# Mutational analysis of a minibinder designed against SsgB

The target was SsgB, a cell division protein that acts during sporulation in actinomycetes. The site comprised a face of its β-sheet and the adjoining loops.

Target sequence: MSVVEQYARAHIVTDEEDPGAVPVVLRYDPDRDPRSVRVGLPGPHEWTFSRALLERGLRAPVESGAVRVWPCGRVQAVVEFHSDNGVEVVQFESKTLVRFLRRTYTEEPVGA

Starting 66-residue binder: NKEEEEAARKVFNIRLKFVRRAIEKGEVTLADLGKVAQLFLDYVKGSAVLYREAQEGLRELAEMEQ

The two are predicted to dock like this:
């Protein structure tokens, strides 16, 4: 089983001027936890959450704990990370997240 | 409290701004707006002021789509 890493660009959306797209890393490590994914943001910021939550959030708004995922039309999706220090709102193209999810299923162990 | 309310207003305004831009590009329909409206309202339902602001913002977006 192999770790899936997908480098992508996303927007951190604020109530001020948009700073443009930033690099993010999408990770899936089935040997550590086949049910979770990780999103790495600039700096030492990394979030771990349910793969199922991400997949469902592409179709309809969902939330669990500190993470909320909602689609915005047919081509964009938003992932929000809520903490005591505030909320990071990250915009992805839906196709980027769909491609990542498909790759995670390709690397999932058979019979697991 | 006031700090929690301000933080919630910022998140709500960010959500509205993003959806407004998507409507302007023709990427969001009224049905799409309906899918997220409850999520947006639930986020602020503990504050009558923010809830009213959120309802008004969502109504404005719905009128734009028409």

On the target, the strands presented Val13, Trp70, Cys72, Val78, Val87 and Val89 alongside the charged Arg68 and Glu80, while the loops contributed Thr14, Asp15, Glu16 and Pro61. The binder met this surface with two helices and the loop between them. All structures and outcomes described here were predicted by computation, and none was checked by experiment. Each mutant was compared with the parent, the best design at that point, and a mutation was carried forward only where stated.

## 1. Phenylalanine 40 to tryptophan

Mutating phenylalanine 40 to tryptophan gave a design that ranked worse than the starting binder. Phe40, in helix 2, had rested against target Trp70, whereas the mutant could not be placed reliably on the target. The larger indole may not have fitted there.

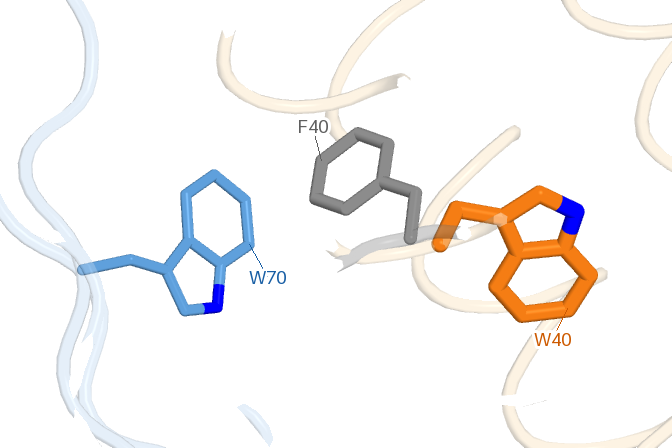
Phenylalanine 40 to tryptophan beside target Trp70, with the old side chain in gray, the new one in orange and the target residue in blue. The close-ups each come from a single predicted structure, whose polar contacts are dashed; only those that persist from model to model count as bonds in the text.

## 2. Leucine 39 to alanine

The leucine 39 to alanine mutant scored below the parent. From helix 2, Leu39 had covered target Pro61 and Trp70. Trimming it to a methyl group probably removed useful nonpolar packing, and the modelled complex became uncertain.

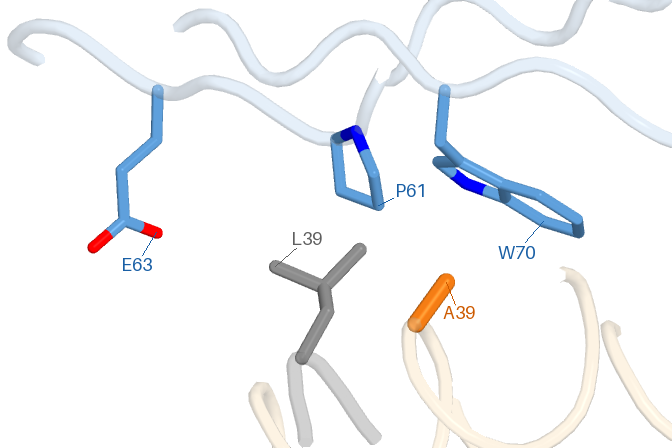
Leucine 39 to alanine, with target Pro61, Glu63 and Trp70.

## 3. Isoleucine 14 to leucine

Changing isoleucine 14 to leucine left the ranking essentially unchanged. Ile14, in helix 1, touched target Val13, Thr14, Asp15 and Val89, and leucine reached all but Asp15. An aliphatic side chain of equal size apparently served about as well, and the parent was retained.

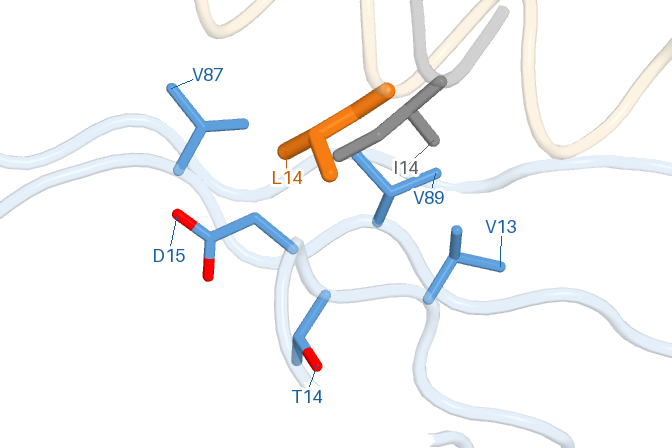
Isoleucine 14 to leucine among target Val13, Thr14, Asp15, Val87 and Val89.

## 4. Phenylalanine 18 to aspartate

The calculation disfavored phenylalanine 18 to aspartate. Phe18, in helix 1, had lain against target Trp70, Cys72, Gln76, Val78 and Gln91. No dependable arrangement emerged for the mutant, plausibly because a carboxylate is costly to bury in a largely nonpolar patch.

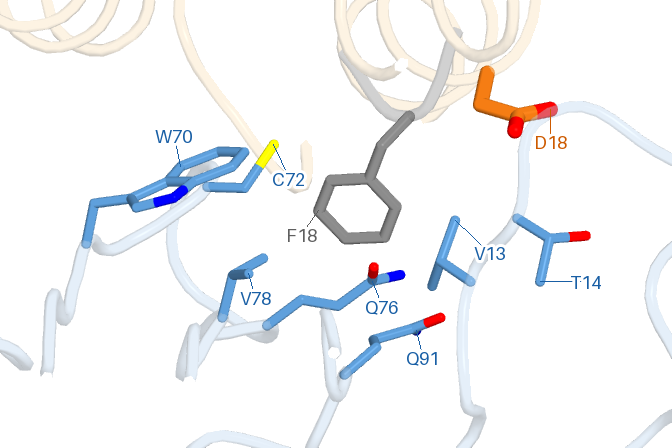
Phenylalanine 18 to aspartate, superimposed on the parent's pose, with target Trp70, Cys72, Gln76, Val78 and Gln91.

## 5. Phenylalanine 18 to tryptophan

Phenylalanine 18 to tryptophan ranked worse than the parent. Although the side chain remained aromatic, the binder's position became ill defined, suggesting limited room between target Trp70, Val78 and Gln91.

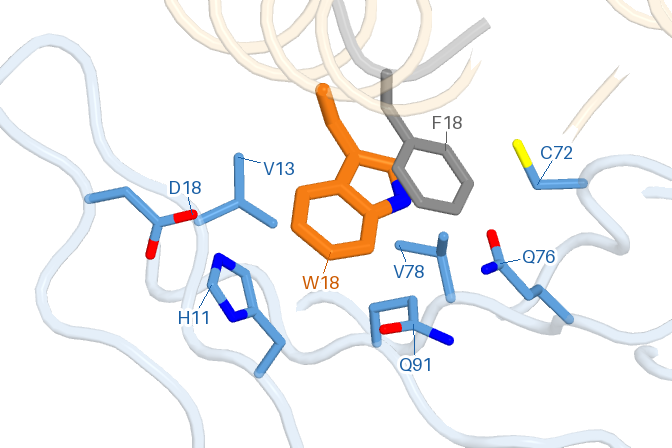
Phenylalanine 18 to tryptophan near target Val13, Cys72, Gln76, Val78 and Gln91.

## 6. Phenylalanine 40 to leucine

Mutation of phenylalanine 40 to leucine was disfavored, and the mutant's contacts could not be assigned with confidence. Together with the tryptophan result, this suggested that a phenyl ring suited the space beside target Trp70 better than a larger or smaller group.

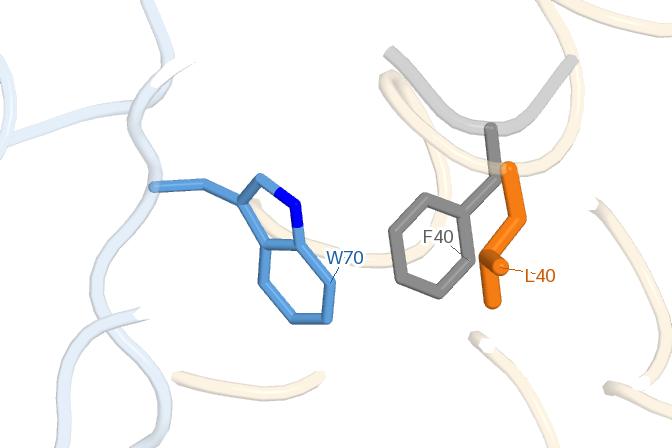
Phenylalanine 40 to leucine next to target Trp70.

## 7. Lysine 10 to methionine

The lysine 10 to methionine mutant scored below the parent. Lys10, in helix 1, had only grazed target Asp15, yet the mutant lacked a well-defined binding mode. Losing a positive charge near the aspartate may have mattered, but so slight a contact explained little.

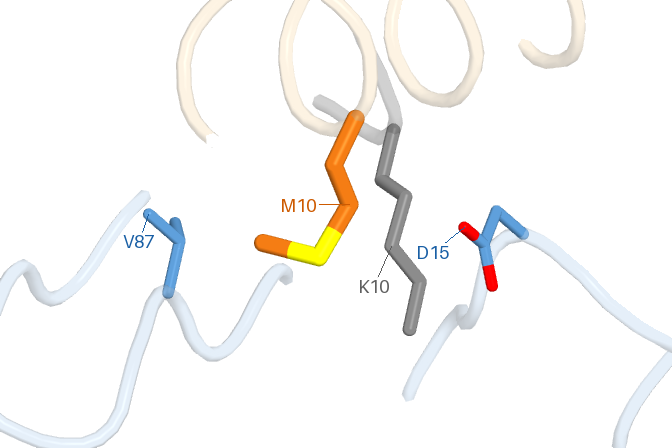
Lysine 10 to methionine, with target Asp15 and Val87.

## 8. Isoleucine 14 to histidine

Isoleucine 14 to histidine ranked worse. The model gave no trustworthy placement, perhaps because a polar imidazole was a poor substitute for the hydrocarbon that had met target Val13 and Val89.

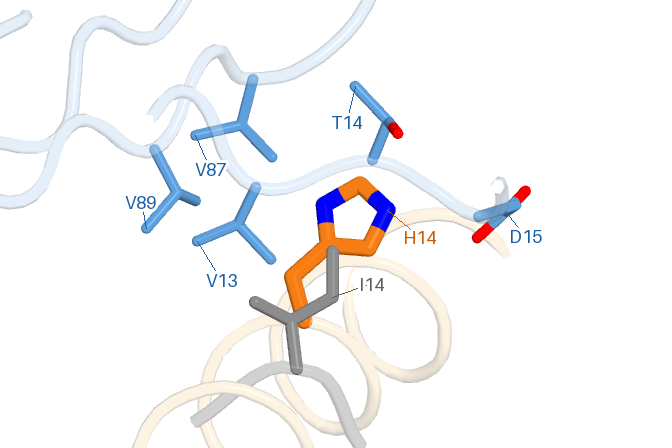
Isoleucine 14 to histidine among target Val13, Thr14, Asp15, Val87 and Val89.

## 9. Lysine 17 to tyrosine

Changing lysine 17 to tyrosine was disfavored by the calculation. Lys17, in helix 1, had hydrogen-bonded to the target backbone at Thr14 and Glu16. A rigid phenol probably could not replace the flexible amine there, although the mutant's geometry was too uncertain to show this.

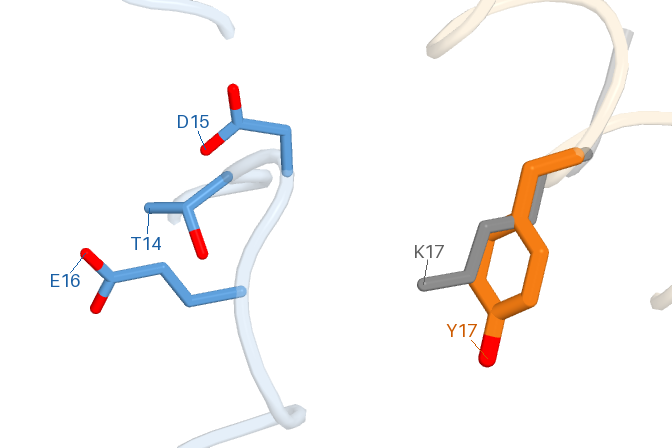
Lysine 17 to tyrosine beside target Thr14, Asp15 and Glu16.

## 10. Isoleucine 14 to tryptophan

The isoleucine 14 to tryptophan mutant scored below the parent and yielded no convincing complex. With leucine tolerated and both ring-bearing residues disfavored, the surface around target Val13 and Val89 appeared to prefer a medium-sized aliphatic group.

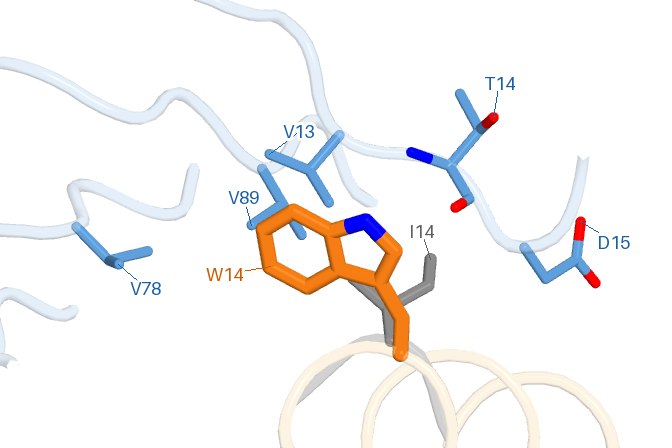
Isoleucine 14 to tryptophan, superimposed on the parent's pose, with target Val13, Thr14, Asp15, Val78 and Val89.

## 11. Tyrosine 43 to valine

Tyrosine 43 to valine scored about level with the parent, which was kept. Tyr43, in helix 2, had leaned on target Arg68 and His82. Valine made no persistent contact, and binder Phe40 also lost touch with target Trp70. The contacts did not explain why these losses were tolerated.

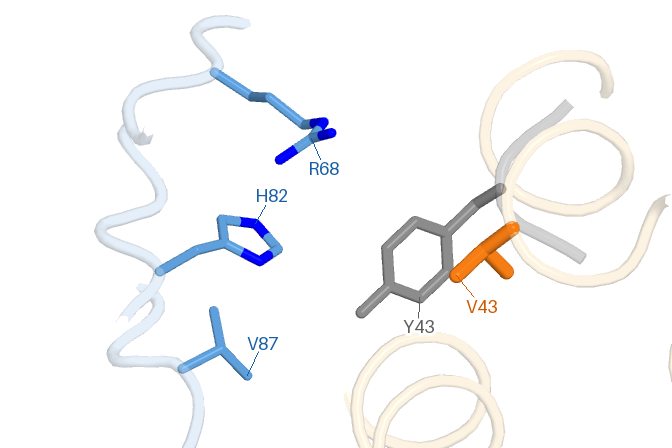
Tyrosine 43 to valine, with target Arg68, His82 and Val87.

## 12. Arginine 15 to methionine

The arginine 15 to methionine mutant ranked worse. Arg15, in helix 1, had lain against target Trp70 and formed a salt bridge with Glu80, close to the target's like-charged Arg68. Methionine left the binder's orientation unresolved, suggesting that the salt bridge and packing outweighed any repulsion.

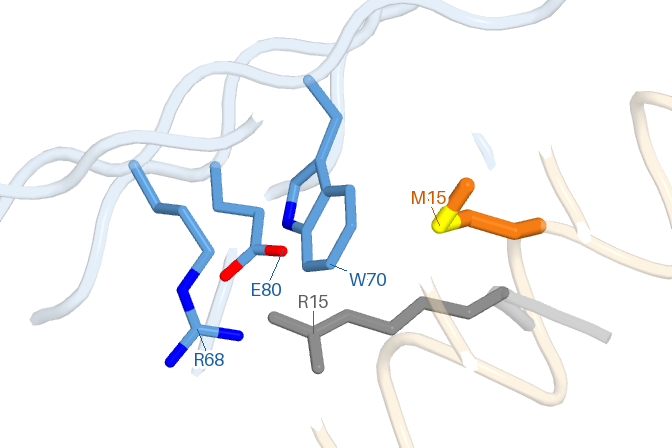
Arginine 15 to methionine near target Arg68, Trp70 and Glu80.

## 13. Lysine 10 to histidine

The lysine 10 to histidine mutant ranked better and became the parent. His10 packed against target Asp15, which lysine had scarcely reached, although binder Ile14 lost contact with target Thr14 and Asp15. Given the methionine result, a compact polar ring capable of hydrogen bonding may have suited the aspartate better than either long chain.

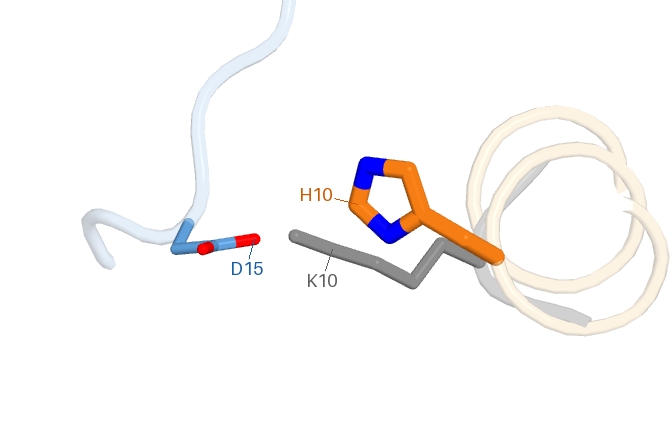
Lysine 10 to histidine beside target Asp15.

## 14. Phenylalanine 18 to tyrosine

Phenylalanine 18 to tyrosine scored far below the His10 parent. In that parent, Phe18 contacted target Val13, Trp70 and Gln91, but with the added hydroxyl no reliable interface was predicted. This was consistent with a patch intolerant of extra bulk or polarity.

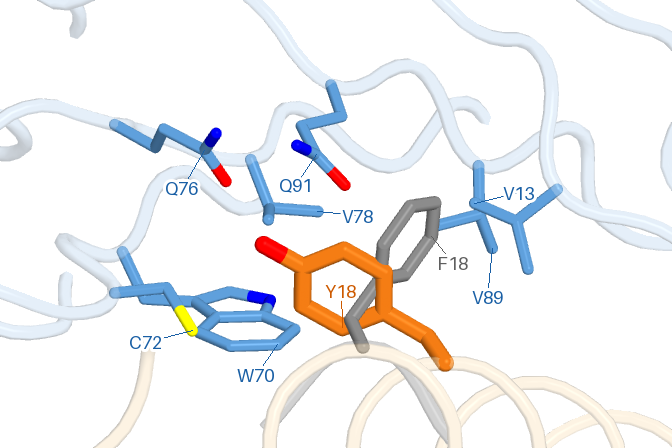
Phenylalanine 18 to tyrosine among target Val13, Trp70, Cys72, Val78 and Gln91.

## 15. Valine 19 to tryptophan

The calculation strongly disfavored valine 19 to tryptophan. Val19, in helix 1, had sat against target Trp70. A bulky indole probably crowded that residue, though the mutant could not be positioned with any certainty.

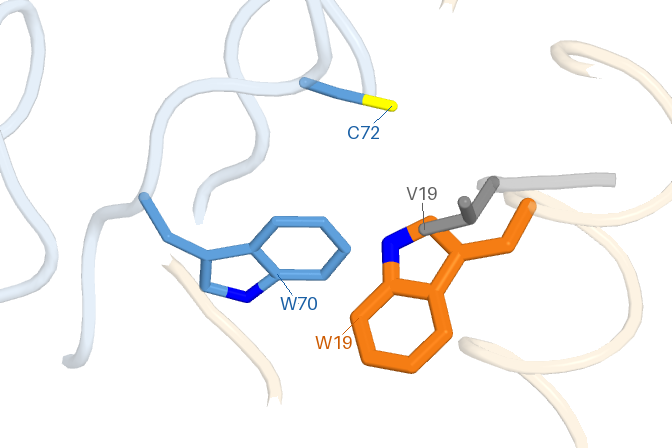
Valine 19 to tryptophan, with target Trp70 and Cys72.

## 16. Valine 19 to leucine

Valine 19 to leucine ranked far worse than the parent. Even this modest enlargement left the complex poorly defined, suggesting that the space beside target Trp70 called for valine's small size or its β-branched shape.

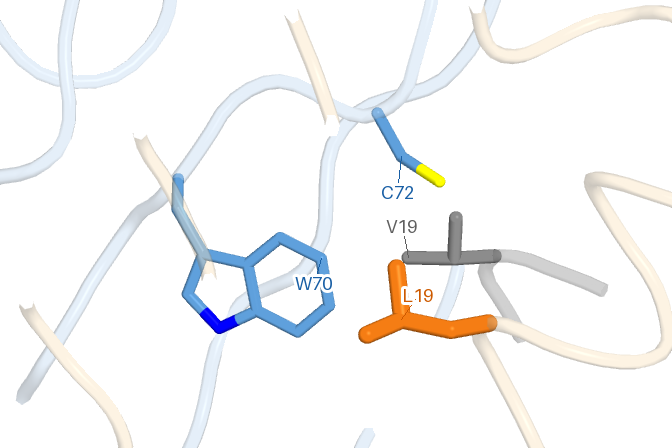
Valine 19 to leucine, with target Trp70 and Cys72.

## 17. Leucine 39 to phenylalanine

Leucine 39 to phenylalanine scored far above the parent and was carried forward with His10. Phe39 preserved the contacts with target Pro61 and Trp70 and also reached Arg68. The progression from alanine through leucine to phenylalanine suggested room for a broader side chain, and aromatic rings generally pack well against proline, tryptophan and arginine.

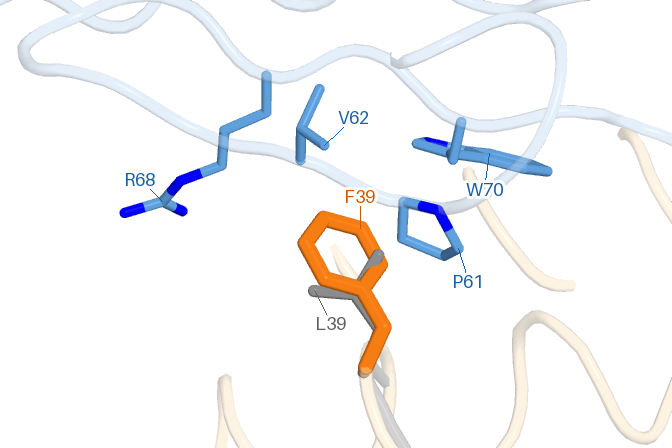
Leucine 39 to phenylalanine among target Pro61, Val62, Arg68 and Trp70.

## 18. Valine 11 to tyrosine

The valine 11 to tyrosine mutant ranked far worse. Val11, in helix 1, had touched target Val87. Tyrosine kept that contact, reached target Gly86 and hydrogen-bonded to the Val87 backbone. However, the binder shifted, separating its Ile14 from target Val89 and its Tyr43 from target His82. The local gains apparently came at the expense of the overall fit.

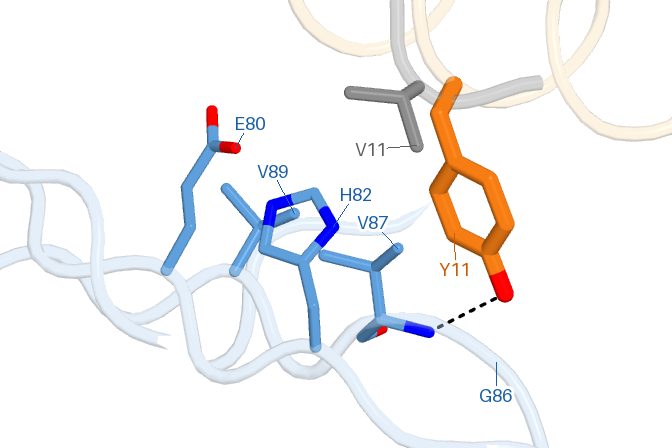
Valine 11 to tyrosine near target Glu80, His82, Gly86, Val87 and Val89.

## 19. Phenylalanine 18 to isoleucine

The calculation favored phenylalanine 18 to isoleucine, and the mutation was kept. In the parent carrying His10 and Phe39, Phe18 contacted target Val13, Val89 and Gln91. Ile18 retained Val13 and exchanged the others for Trp70, Cys72 and Val78. Binder Lys17 gained a hydrogen bond to the backbone of target Glu16, while binder Glu27 lost one to target Gln76. A compact, nonpolar side chain seemed to fit this patch best, although the substitutions at this position were not all made in the same parent.

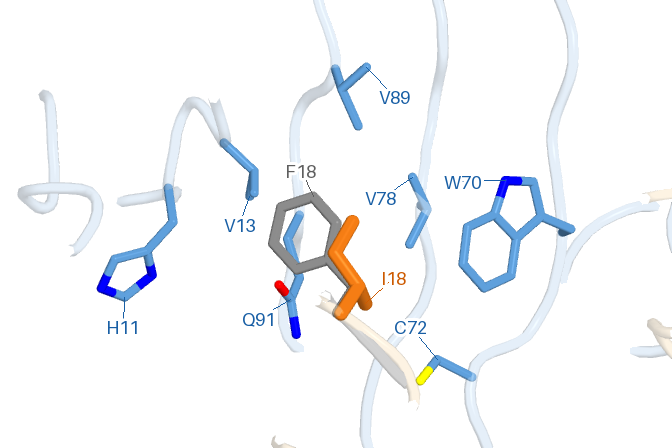
Phenylalanine 18 to isoleucine among target Val13, Trp70, Cys72, Val78, Val89 and Gln91.

## Final design and preferences of the site

The best design combined lysine 10 to histidine, phenylalanine 18 to isoleucine and leucine 39 to phenylalanine. It ranked far better than the starting binder, and its interface was predicted with confidence.

Final sequence: NKEEEEAARHVFNIRLKIVRRAIEKGEVTLADLGKVAQFFLDYVKGSAVLYREAQEGLRELAEMEQ

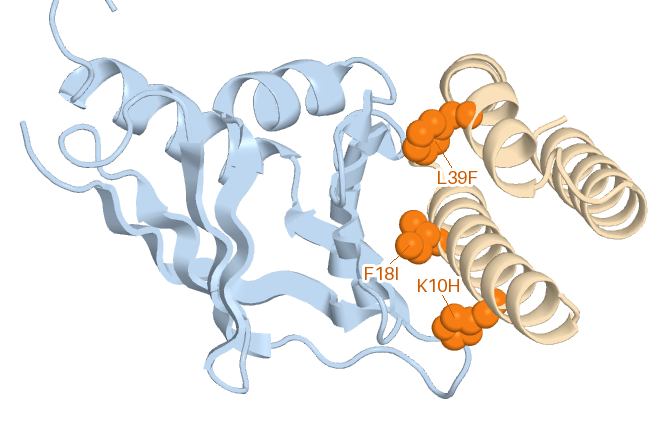
The final complex, with the target in pale blue, the binder in pale orange and the mutated side chains His10, Ile18 and Phe39 as orange spheres.

The predictions favored a binder that surrounded target Trp70 with closely fitted nonpolar side chains: isoleucine at binder position 18, valine at 19 and phenylalanine at 39 and 40. The largest gain came at position 39, where the ring spanned target Pro61, Arg68 and Trp70. Nearby, target Val13, Val87 and Val89 were best matched by valine at binder position 11 and isoleucine or leucine at 14.

Among polar contacts, the calculation preferred binder His10 against target Asp15, with which it formed a hydrogen bond in the final model. It also favored keeping binder Arg15 paired with target Glu80, and binder Lys17 bonded to the target backbone at Thr14 and Glu16. Binder position 43 appeared less demanding, as it tolerated valine.

The predictions argued against extra bulk at binder positions 11, 14, 18, 19 and 40, polar groups at 14 and 18, smaller side chains at 39 and 40, and loss of the basic residues at 15 and 17.